Mutational analysis of a nanobody designed against a bacterial metal-dependent hydrolase

The target is a bacterial metal-dependent hydrolase.

Target sequence: MTAWRDKDEFKARVLEWADKLGVKAHSLSVRPMRRKWASCSTAGNLSFNSELLDLNRELGDYVIVHELLHFHAPNHGKLWKSLMRAHLGDYEVQADRLPVLGESTTPGQPPPKKHPNRSAS

Starting nanobody, numbered sequentially along the chain: DVQLVESGGGLVQAGGSLRLSCAASGFTFSDYVMYWGRQAPGKGREWVSFINNKGSYTAYASSVKGRFTISRDNAKNTLYLQMNNLKPEDTALYYCAKLKAGGGPGDDASWGQGTQVTVSS

In silico complex, binder last:
């Protein structure tokens, strides 16, 4: 499977998922981000880390749906988990494979895992 | 001002069918994602089915997939759940819910009072 062609292809996939999930974002950007795979402001401004373009399509979809479902379920409780499974199936496989940002990878070792929504509170 | 009124519940024998309706008022129905949930006696609420604002995308909990069909009629402001091949474990109070419209992350669901479905042997 090939990685994403460019930012425009990734943005189109975000909009496709947004239409499916009934989510209307105020704005959408794909840009370098140091510590997060994705973020969303309370005003609905979506940002996705441009490093996602180097990952496979399944990981991209996981991050996209993860972020978009917070419009409906703001925490990772039972509702959020149920919606993730309904839309992506066994999404926990992708969660386990998502690289950790900002950490070097020793040759022969898998990268540490991170969740895409990393905003502290 | 927002009202969601479920109907169509009742007592039915295992293997039977029911069609639930949810009449909506006080908001622009066609702008909202809708879903059905249920609560069995002594249990927490369980998500059942999801439909986007256009009706073009649906999703189901694994326990009802293939047996239940969610639909909507945006001209009549009505959400439906067709339930086929009912089982005793489907016995529950069924609620429709309106999910928050776009504009930002949040879990601001409005729920109806529910309609009782009882499936006997």
């Amino acid at each position: 499977m090939t990685a994403w062609r460019d930012k425009d292809e990734f943005k189109a996939r975000v909009l496709e998922w947004a239409d499916k999930l009934g989510v209307k974002a105020h704005s959408l950007s794909v840009r370098p981000m140091r510590r997060k795979w994705a973020s969303c402001s309370t005003a609905g401004n979506l940002s996705f880390n441009s490093e996602l373009l180097d990952l496979n399509r399944e990981l991209g979809d996981y991050v996209i749906v993860h972020e978009l479902l917070h419009f409906h379920a703001p925490n990772h409780g039972k509702l959020w988990k149920s919606l993730m499974r309904a839309h992506l199936g066994d999404y926990e496989v992708q969660a386990d494979r998502l690289p950790v940002l900002g950490e070097s990878t020793t040759p022969g070792q898998p990268p540490p895992k991170k969740h895409p929504n990393r905003s502290a509170s | 001002d927002v009202q969601l009124v479920e109907s169509g519940g009742g007592l039915v024998q295992a293997g039977g069918s029911l069609r639930l309706s949810c009449a909506a008022s006080g908001f622009t129905f066609s702008d909202y994602v809708m879903y059905w949930g249920r609560q069995a006696p002594g249990k927490g609420r369980e998500w059942v089915s999801f439909i986007n604002n256009k009706g073009s995308y649906t999703a189901y909990a694994s326990s009802v997939k293939g047996r239940f069909t969610i639909s909507r009629d945006n001209a009549k402001n009505t959400l439906y759940l067709q339930m086929n091949n009912l089982k005793p474990e489907d016995t529950a109070l069924y609620y429709c819910a309106k999910l928050k419209a776009g504009g930002g992350p949040g879990d601001d669901a409005s729920w109806g009072q529910g309609t009782q479905v009882t499936v006997s042997s």

All structures and binding outcomes described here are predictions, with no experimental support.

Trial 1 makes Lys100→Gly in the nanobody's CDR3, where the lysine only grazes target Phe71 and His72. Our model estimates that the mutation leaves binding about the same, and the starting design remains the baseline. The Gly100 backbone hydrogen-bonds to target His72, binder Gly102 forms a main-chain hydrogen bond with target Lys24, and binder Pro105 meets target Phe71. These additions bring no evident benefit.

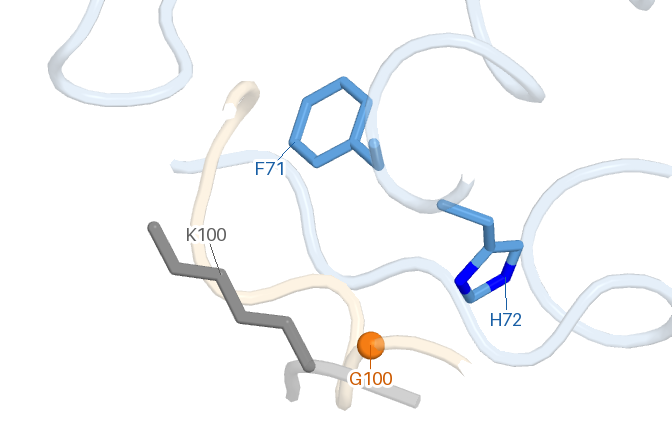
Lys100→Gly beside target Phe71 and His72, with the old side chain in gray, the new residue in orange and the target in blue. Dashes in these pictures mark polar contacts in a single prediction; only those that persist from model to model count as bonds in the text.

Trial 2 makes Leu99→Phe at a CDR3 residue that rests against target His72. Where this mutation is made, predicted affinity is essentially preserved, and the baseline keeps leucine. Phe99 lies against the same histidine, suggesting that either hydrophobic side chain can supply this contact.

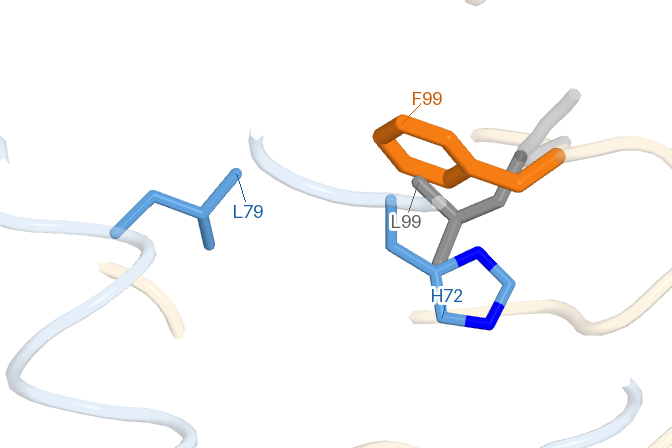
Leu99→Phe with target His72 and Leu79.

Trial 3 makes Ser56→Asn/Tyr57→Phe in CDR2. Ser56 has no persistent target contact, whereas Tyr57 lies against target Lys20 and His87 and hydrogen-bonds to the latter. The pair is a large predicted loss for binding and is discarded. The variant cannot be placed reliably on the target. Removing the tyrosine hydroxyl would eliminate its hydrogen bond, a plausible cause, although the effects of the mutations are not separated here.

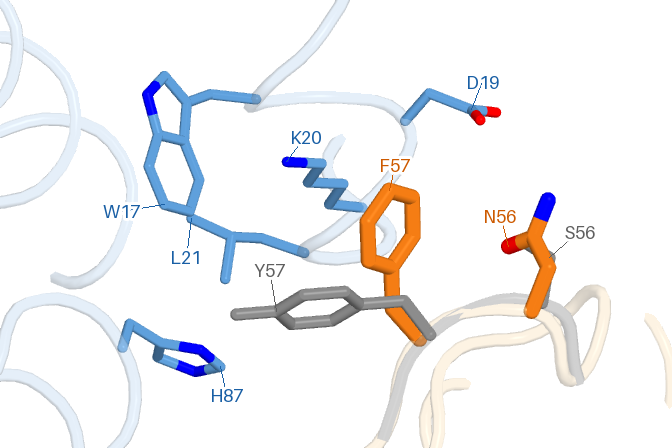
Ser56→Asn/Tyr57→Phe laid onto the baseline pose, with target Trp17, Asp19, Lys20, Leu21 and His87.

Trial 4 makes Tyr57→Ser/Lys100→Trp, replacing the ring against target Lys20 and His87 and the lysine near target Phe71 and His72. Compared with the baseline, the pair is predicted to reduce affinity, and it is not kept. No dependable pose emerges. Serine may be too small to replace the ring, or tryptophan may be hard to accommodate.

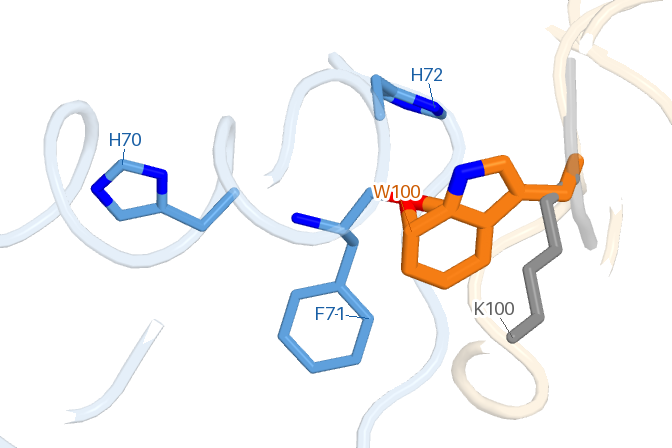
Lys100→Trp with target His70, Phe71 and His72.

Trial 5 makes Tyr57→Val/Gly102→Ala. The tyrosine hydrogen-bonds to target His87, while the CDR3 glycine brushes target Lys24 and Phe71. The prediction suggests much poorer binding, so the baseline stands. The variant's position on the target is uncertain. Valine has neither a ring nor a polar group, and alanine restricts the loop backbone, so either could contribute.

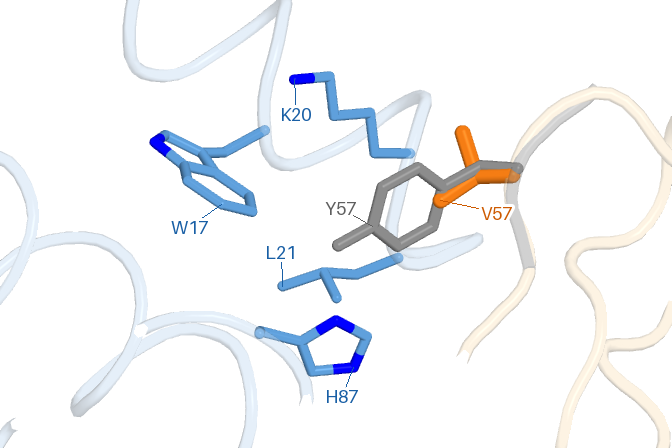
Tyr57→Val laid onto the baseline pose, with target Trp17, Lys20, Leu21 and His87.

Trial 6 makes Tyr57→Val/Gly103→Trp, coupling the same tyrosine replacement to a change at a CDR3 glycine that lightly touches target Lys24, Thr42, Gly44 and Phe71. Here the mutations sharply lower predicted binding and are dropped. Again there is no reliable pose. The valine shared with trial 5 is a natural suspect, but neither trial tests it alone.

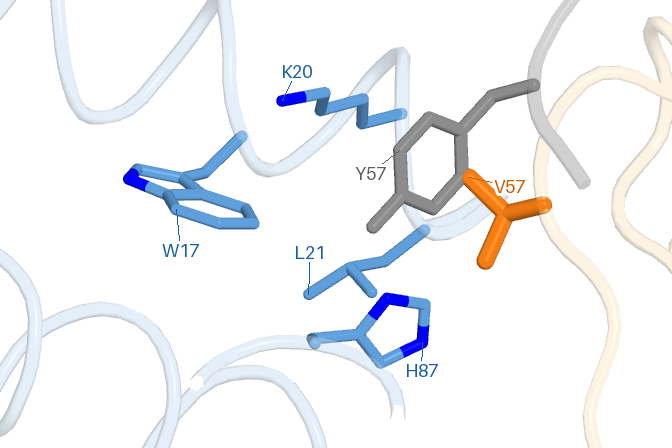
Tyr57→Val with target Trp17, Lys20, Leu21 and His87.

Trial 7 makes Asn53→Gln/Lys100→Ser. Asn53, in CDR2, has marginal contact with target Asp19 and Gly22, as Lys100 does with target Phe71 and His72. Our model estimates that the pair boosts binding, and it becomes the baseline. Gln53 packs against target Gly22 and hydrogen-bonds to its backbone, Ser100 bonds to the backbone of target Phe71, and binder Gly102 gains a main-chain bond with target Lys24. Glutamine's longer reach and serine's compact hydroxyl may both suit this exposed backbone. The Gly102 bond also appears in trial 1, so it is unlikely to explain the gain alone.

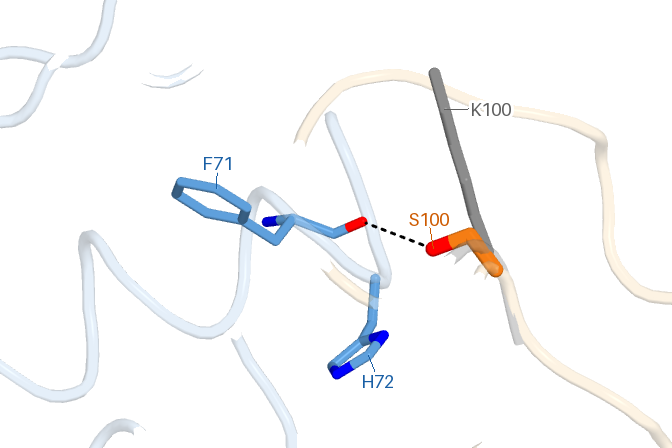
Lys100→Ser with target Phe71 and His72.

Trial 8 makes Tyr57→Gln/Pro105→Thr. Tyr57 still engages target Lys20 and His87, and Pro105 in CDR3 rests on target Thr42. With these mutations, computed affinity falls steeply, and neither is retained. No trustworthy pose is available to explain the fall. Glutamine can hydrogen-bond but lacks a rigid ring, and losing proline may loosen CDR3.

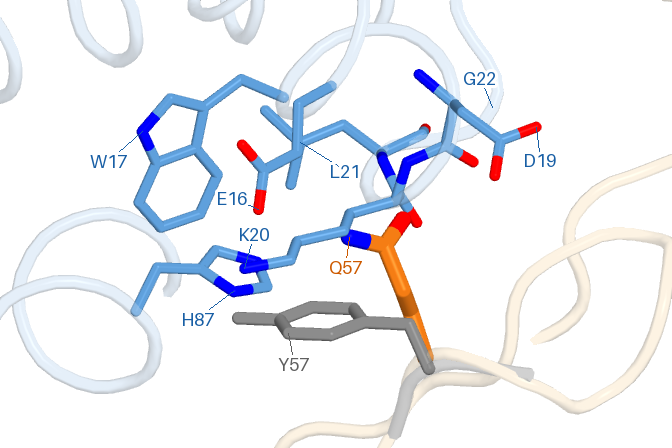
Tyr57→Gln laid onto the baseline pose, with target residues including Lys20, Leu21 and His87.

Trial 9 makes Tyr57→His alone, at the CDR2 contact with target Lys20 and His87. The mutation is a predicted gain for binding and joins the baseline. His57 preserves the packing against both residues and the hydrogen bond to His87. Elsewhere, the backbone of binder Arg45 bonds to target Lys78 and binder Ala59 meets target His87, while binder Pro105 loses its packing on target Thr42. The smaller polar ring may let the nanobody settle more closely against the target helices.

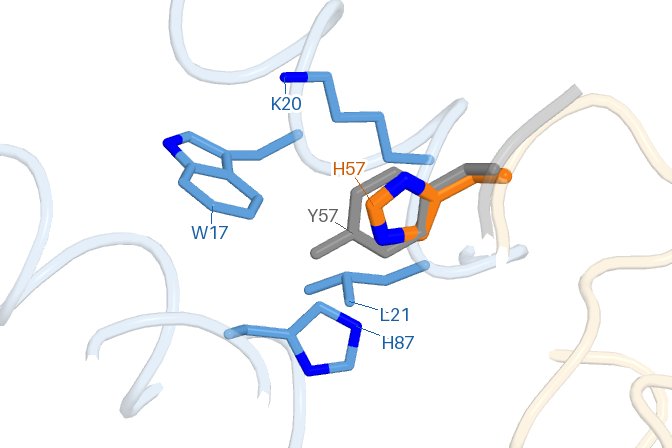
Tyr57→His with target Trp17, Lys20, Leu21 and His87.

Trial 10 makes His57→Ser, exchanging the imidazole that contacts target Lys20 and His87 for a short hydroxyl side chain. Relative to the baseline, this is predicted to reduce affinity, and histidine stays. Ser57 touches target Lys20 and hydrogen-bonds to its backbone but no longer engages His87. The new bond apparently cannot make up for that loss.

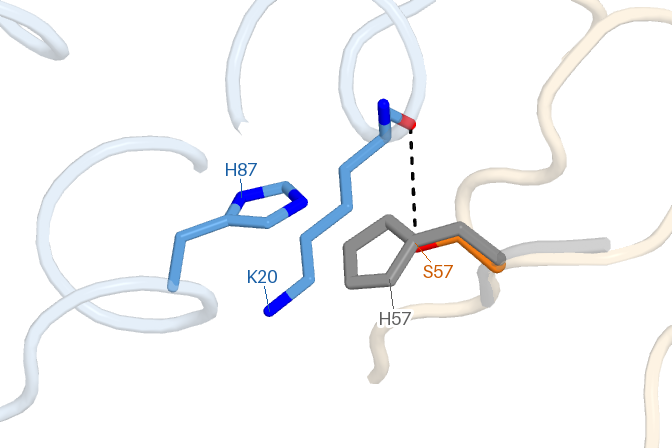
His57→Ser with target Lys20 and His87.

Trial 11 makes Gln53→Asp/His57→Phe, altering the residues that hydrogen-bond to target Gly22 and His87, respectively. Modelling suggests far poorer binding, and the pair is rejected. The pose is unresolved. Phenylalanine keeps a ring but cannot form histidine's hydrogen bond, while aspartate is shorter than glutamine and charged, so both mutations may matter.

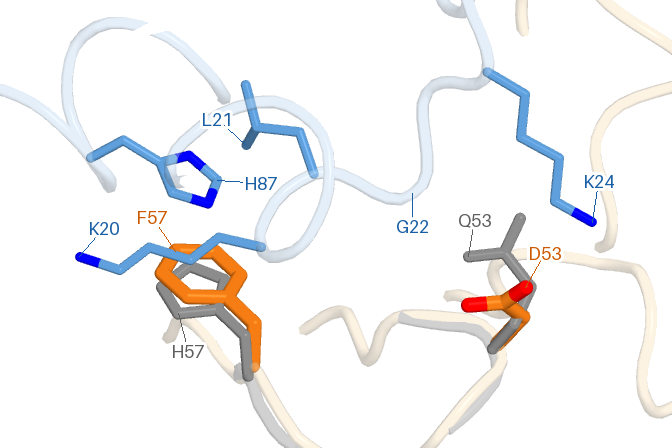
Gln53→Asp/His57→Phe laid onto the baseline pose, with target Lys20, Leu21, Gly22, Lys24 and His87.

Trial 12 makes Ser100→Lys/Ala101→Glu in CDR3. In the current baseline, Ser100 hydrogen-bonds to target His72 and Ala101 skims target Gly22. Here the pair greatly lowers predicted binding and is set aside. Neither new residue holds a stable contact, the nanobody shifts, and the bonds from binder Arg45 to target Lys78 and from binder Gly102 to target Lys24 disappear. Adjacent long, charged side chains probably fit poorly where the loop runs close to the target.

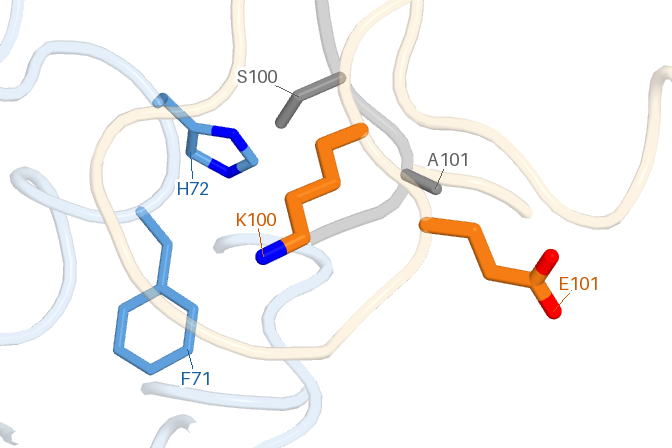
Ser100→Lys/Ala101→Glu with target Phe71 and His72.

Trial 13 makes Ser56→Asn alone, at a CDR2 serine that now just reaches target Asp19. Where this mutation is made, modelled affinity declines, so serine is kept. Asn56 has similarly faint contact with Asp19, and the contacts do not explain the result. It does caution against attributing the outcome of trial 3 wholly to binder Phe57.

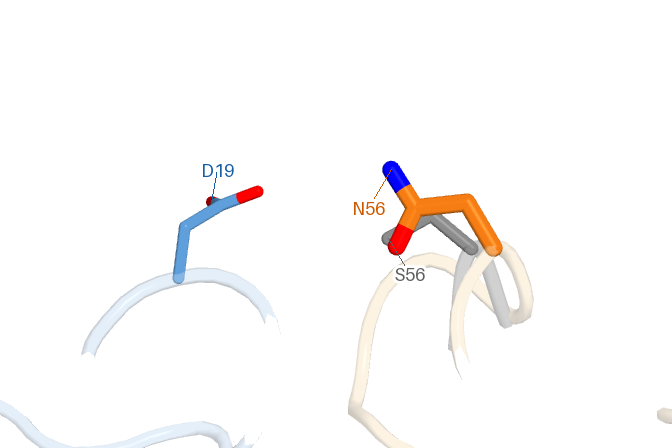
Ser56→Asn with target Asp19.

Trial 14 makes Leu99→Asp/Pro105→Arg in CDR3. Leu99 sits against target His72, and Pro105 now only grazes target His70 and Phe71. The combination is an expected loss for binding and is not adopted. Asp99 packs against His72 and hydrogen-bonds to it, while Arg105 scarcely reaches it. The pose shifts and binder Ser100 loses its own bond to that histidine. The new charges may unsettle the loop, merely trading one hydrogen bond for another.

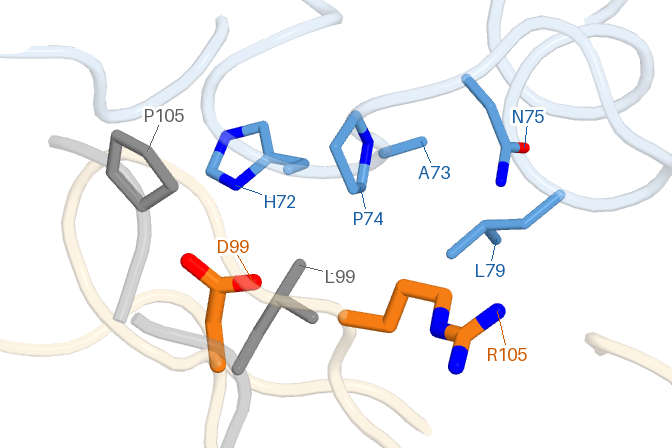
Leu99→Asp/Pro105→Arg, with the baseline nanobody laid onto the new pose beside target His72, Ala73, Pro74, Asn75 and Leu79.

Trial 15 makes His57→Asp at the ring that lies against target Lys20 and His87. Compared with the baseline, the mutation is predicted to reduce affinity severely, and His57 is retained. No reliable bound arrangement is found. Although an acid might seem to complement a nearby lysine, a short carboxylate offers little packing surface and is costly to remove from water, which may explain the result.

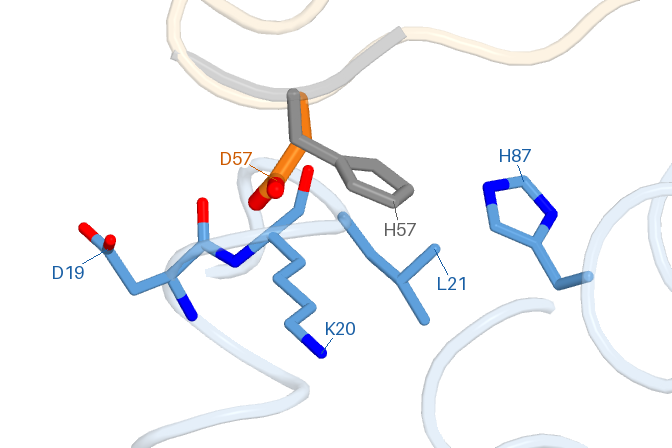
His57→Asp laid onto the baseline pose, with target Asp19, Lys20, Leu21 and His87.

Trial 16 makes Gly103→His/Gly104→Tyr in CDR3. Both glycines lightly touch target Phe71, and Gly103 also brushes target Lys24. The calculation suggests better binding, and both mutations enter the baseline. His103 rests against target Lys24, while Tyr104 spreads across target Cys40, Ser41, Thr42, His70 and Phe71. Binder Ser100 also gains packing against target His72. The rings probably fill space that the glycines leave open, although their separate contributions are unknown.

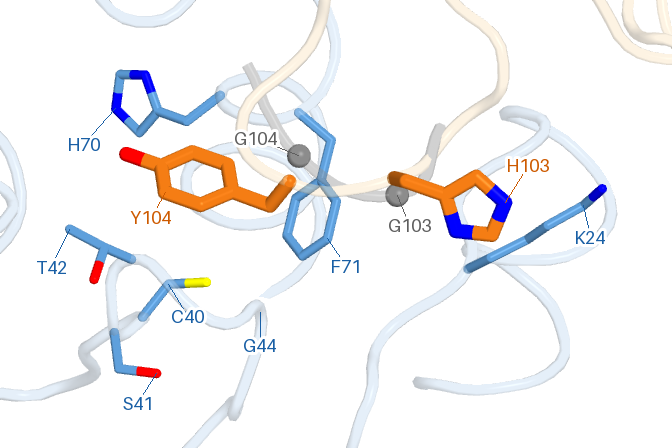
Gly103→His/Gly104→Tyr with target Lys24, Cys40, Ser41, Thr42, Gly44, His70 and Phe71.

Trial 17 makes Gly102→Leu at the CDR3 residue whose main chain hydrogen-bonds with that of target Lys24. Here the mutation lowers predicted binding by a wide margin, and glycine is kept. Leu102 packs against target Phe71, but the Lys24 bond is gone. Binder Ser100 also loses its hydrogen bonds to target Phe71 and His72 and its packing on the latter. Glycine's small size or backbone freedom seems to let this loop lie close to the target.

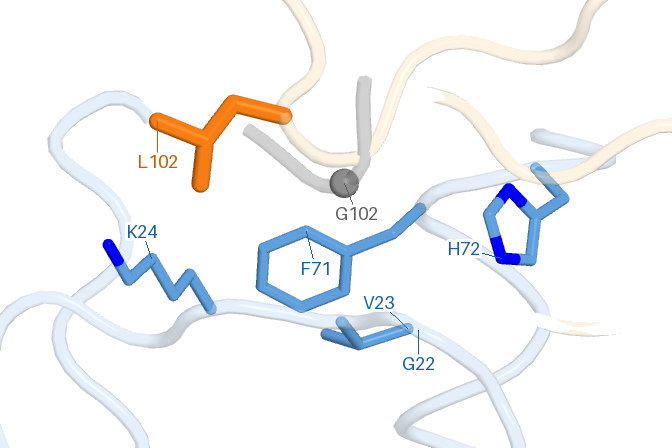
Gly102→Leu with target Gly22, Val23, Lys24, Phe71 and His72.

The best design overall is that of trial 16, carrying Asn53→Gln/Tyr57→His/Lys100→Ser/Gly103→His/Gly104→Tyr. It is predicted to bind far better than the starting nanobody, with moderate confidence in the modelled interface.

Final nanobody sequence: DVQLVESGGGLVQAGGSLRLSCAASGFTFSDYVMYWGRQAPGKGREWVSFINQKGSHTAYASSVKGRFTISRDNAKNTLYLQMNNLKPEDTALYYCAKLSAGHYPGDDASWGQGTQVTVSS

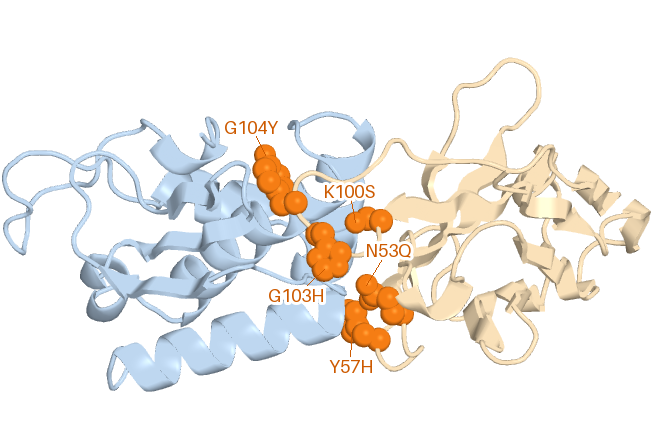
The final complex, with the target in pale blue, the nanobody in pale orange and side chains that differ from the start as orange spheres.

Against this target, the predictions favor a ring at binder position 57 that both packs against target Lys20 and His87 and hydrogen-bonds to His87, with histidine preferred to tyrosine. Nearby, they favor serine over asparagine at 56 and, as part of a pair with Ser100, a glutamine at 53 that reaches the backbone of target Gly22. In CDR3, they favor a hydrophobic residue at 99 against target His72, a small hydrogen-bonding residue at 100 and glycine at 102. Rings introduced together at 103 and 104 extend the interface over target Lys24 and the patch around Cys40 and Phe71.

Other modelled contacts come from positions that are never varied. Binder Trp47 and Phe50 cover a largely hydrophobic helical surface including target Leu21, Leu79 and Leu83, and binder Val33 meets target Gly22 and His72. Binder Asn52 bonds to the backbone of target Asp19 and Lys20, and binder Lys54 forms a salt bridge with that aspartate.

The predictions disfavor serine or aspartate at binder position 57 and leucine at 102. On the weaker evidence of paired mutations, they also disfavor phenylalanine, valine or glutamine at 57 and new charges at 53, 99 to 101 and 105.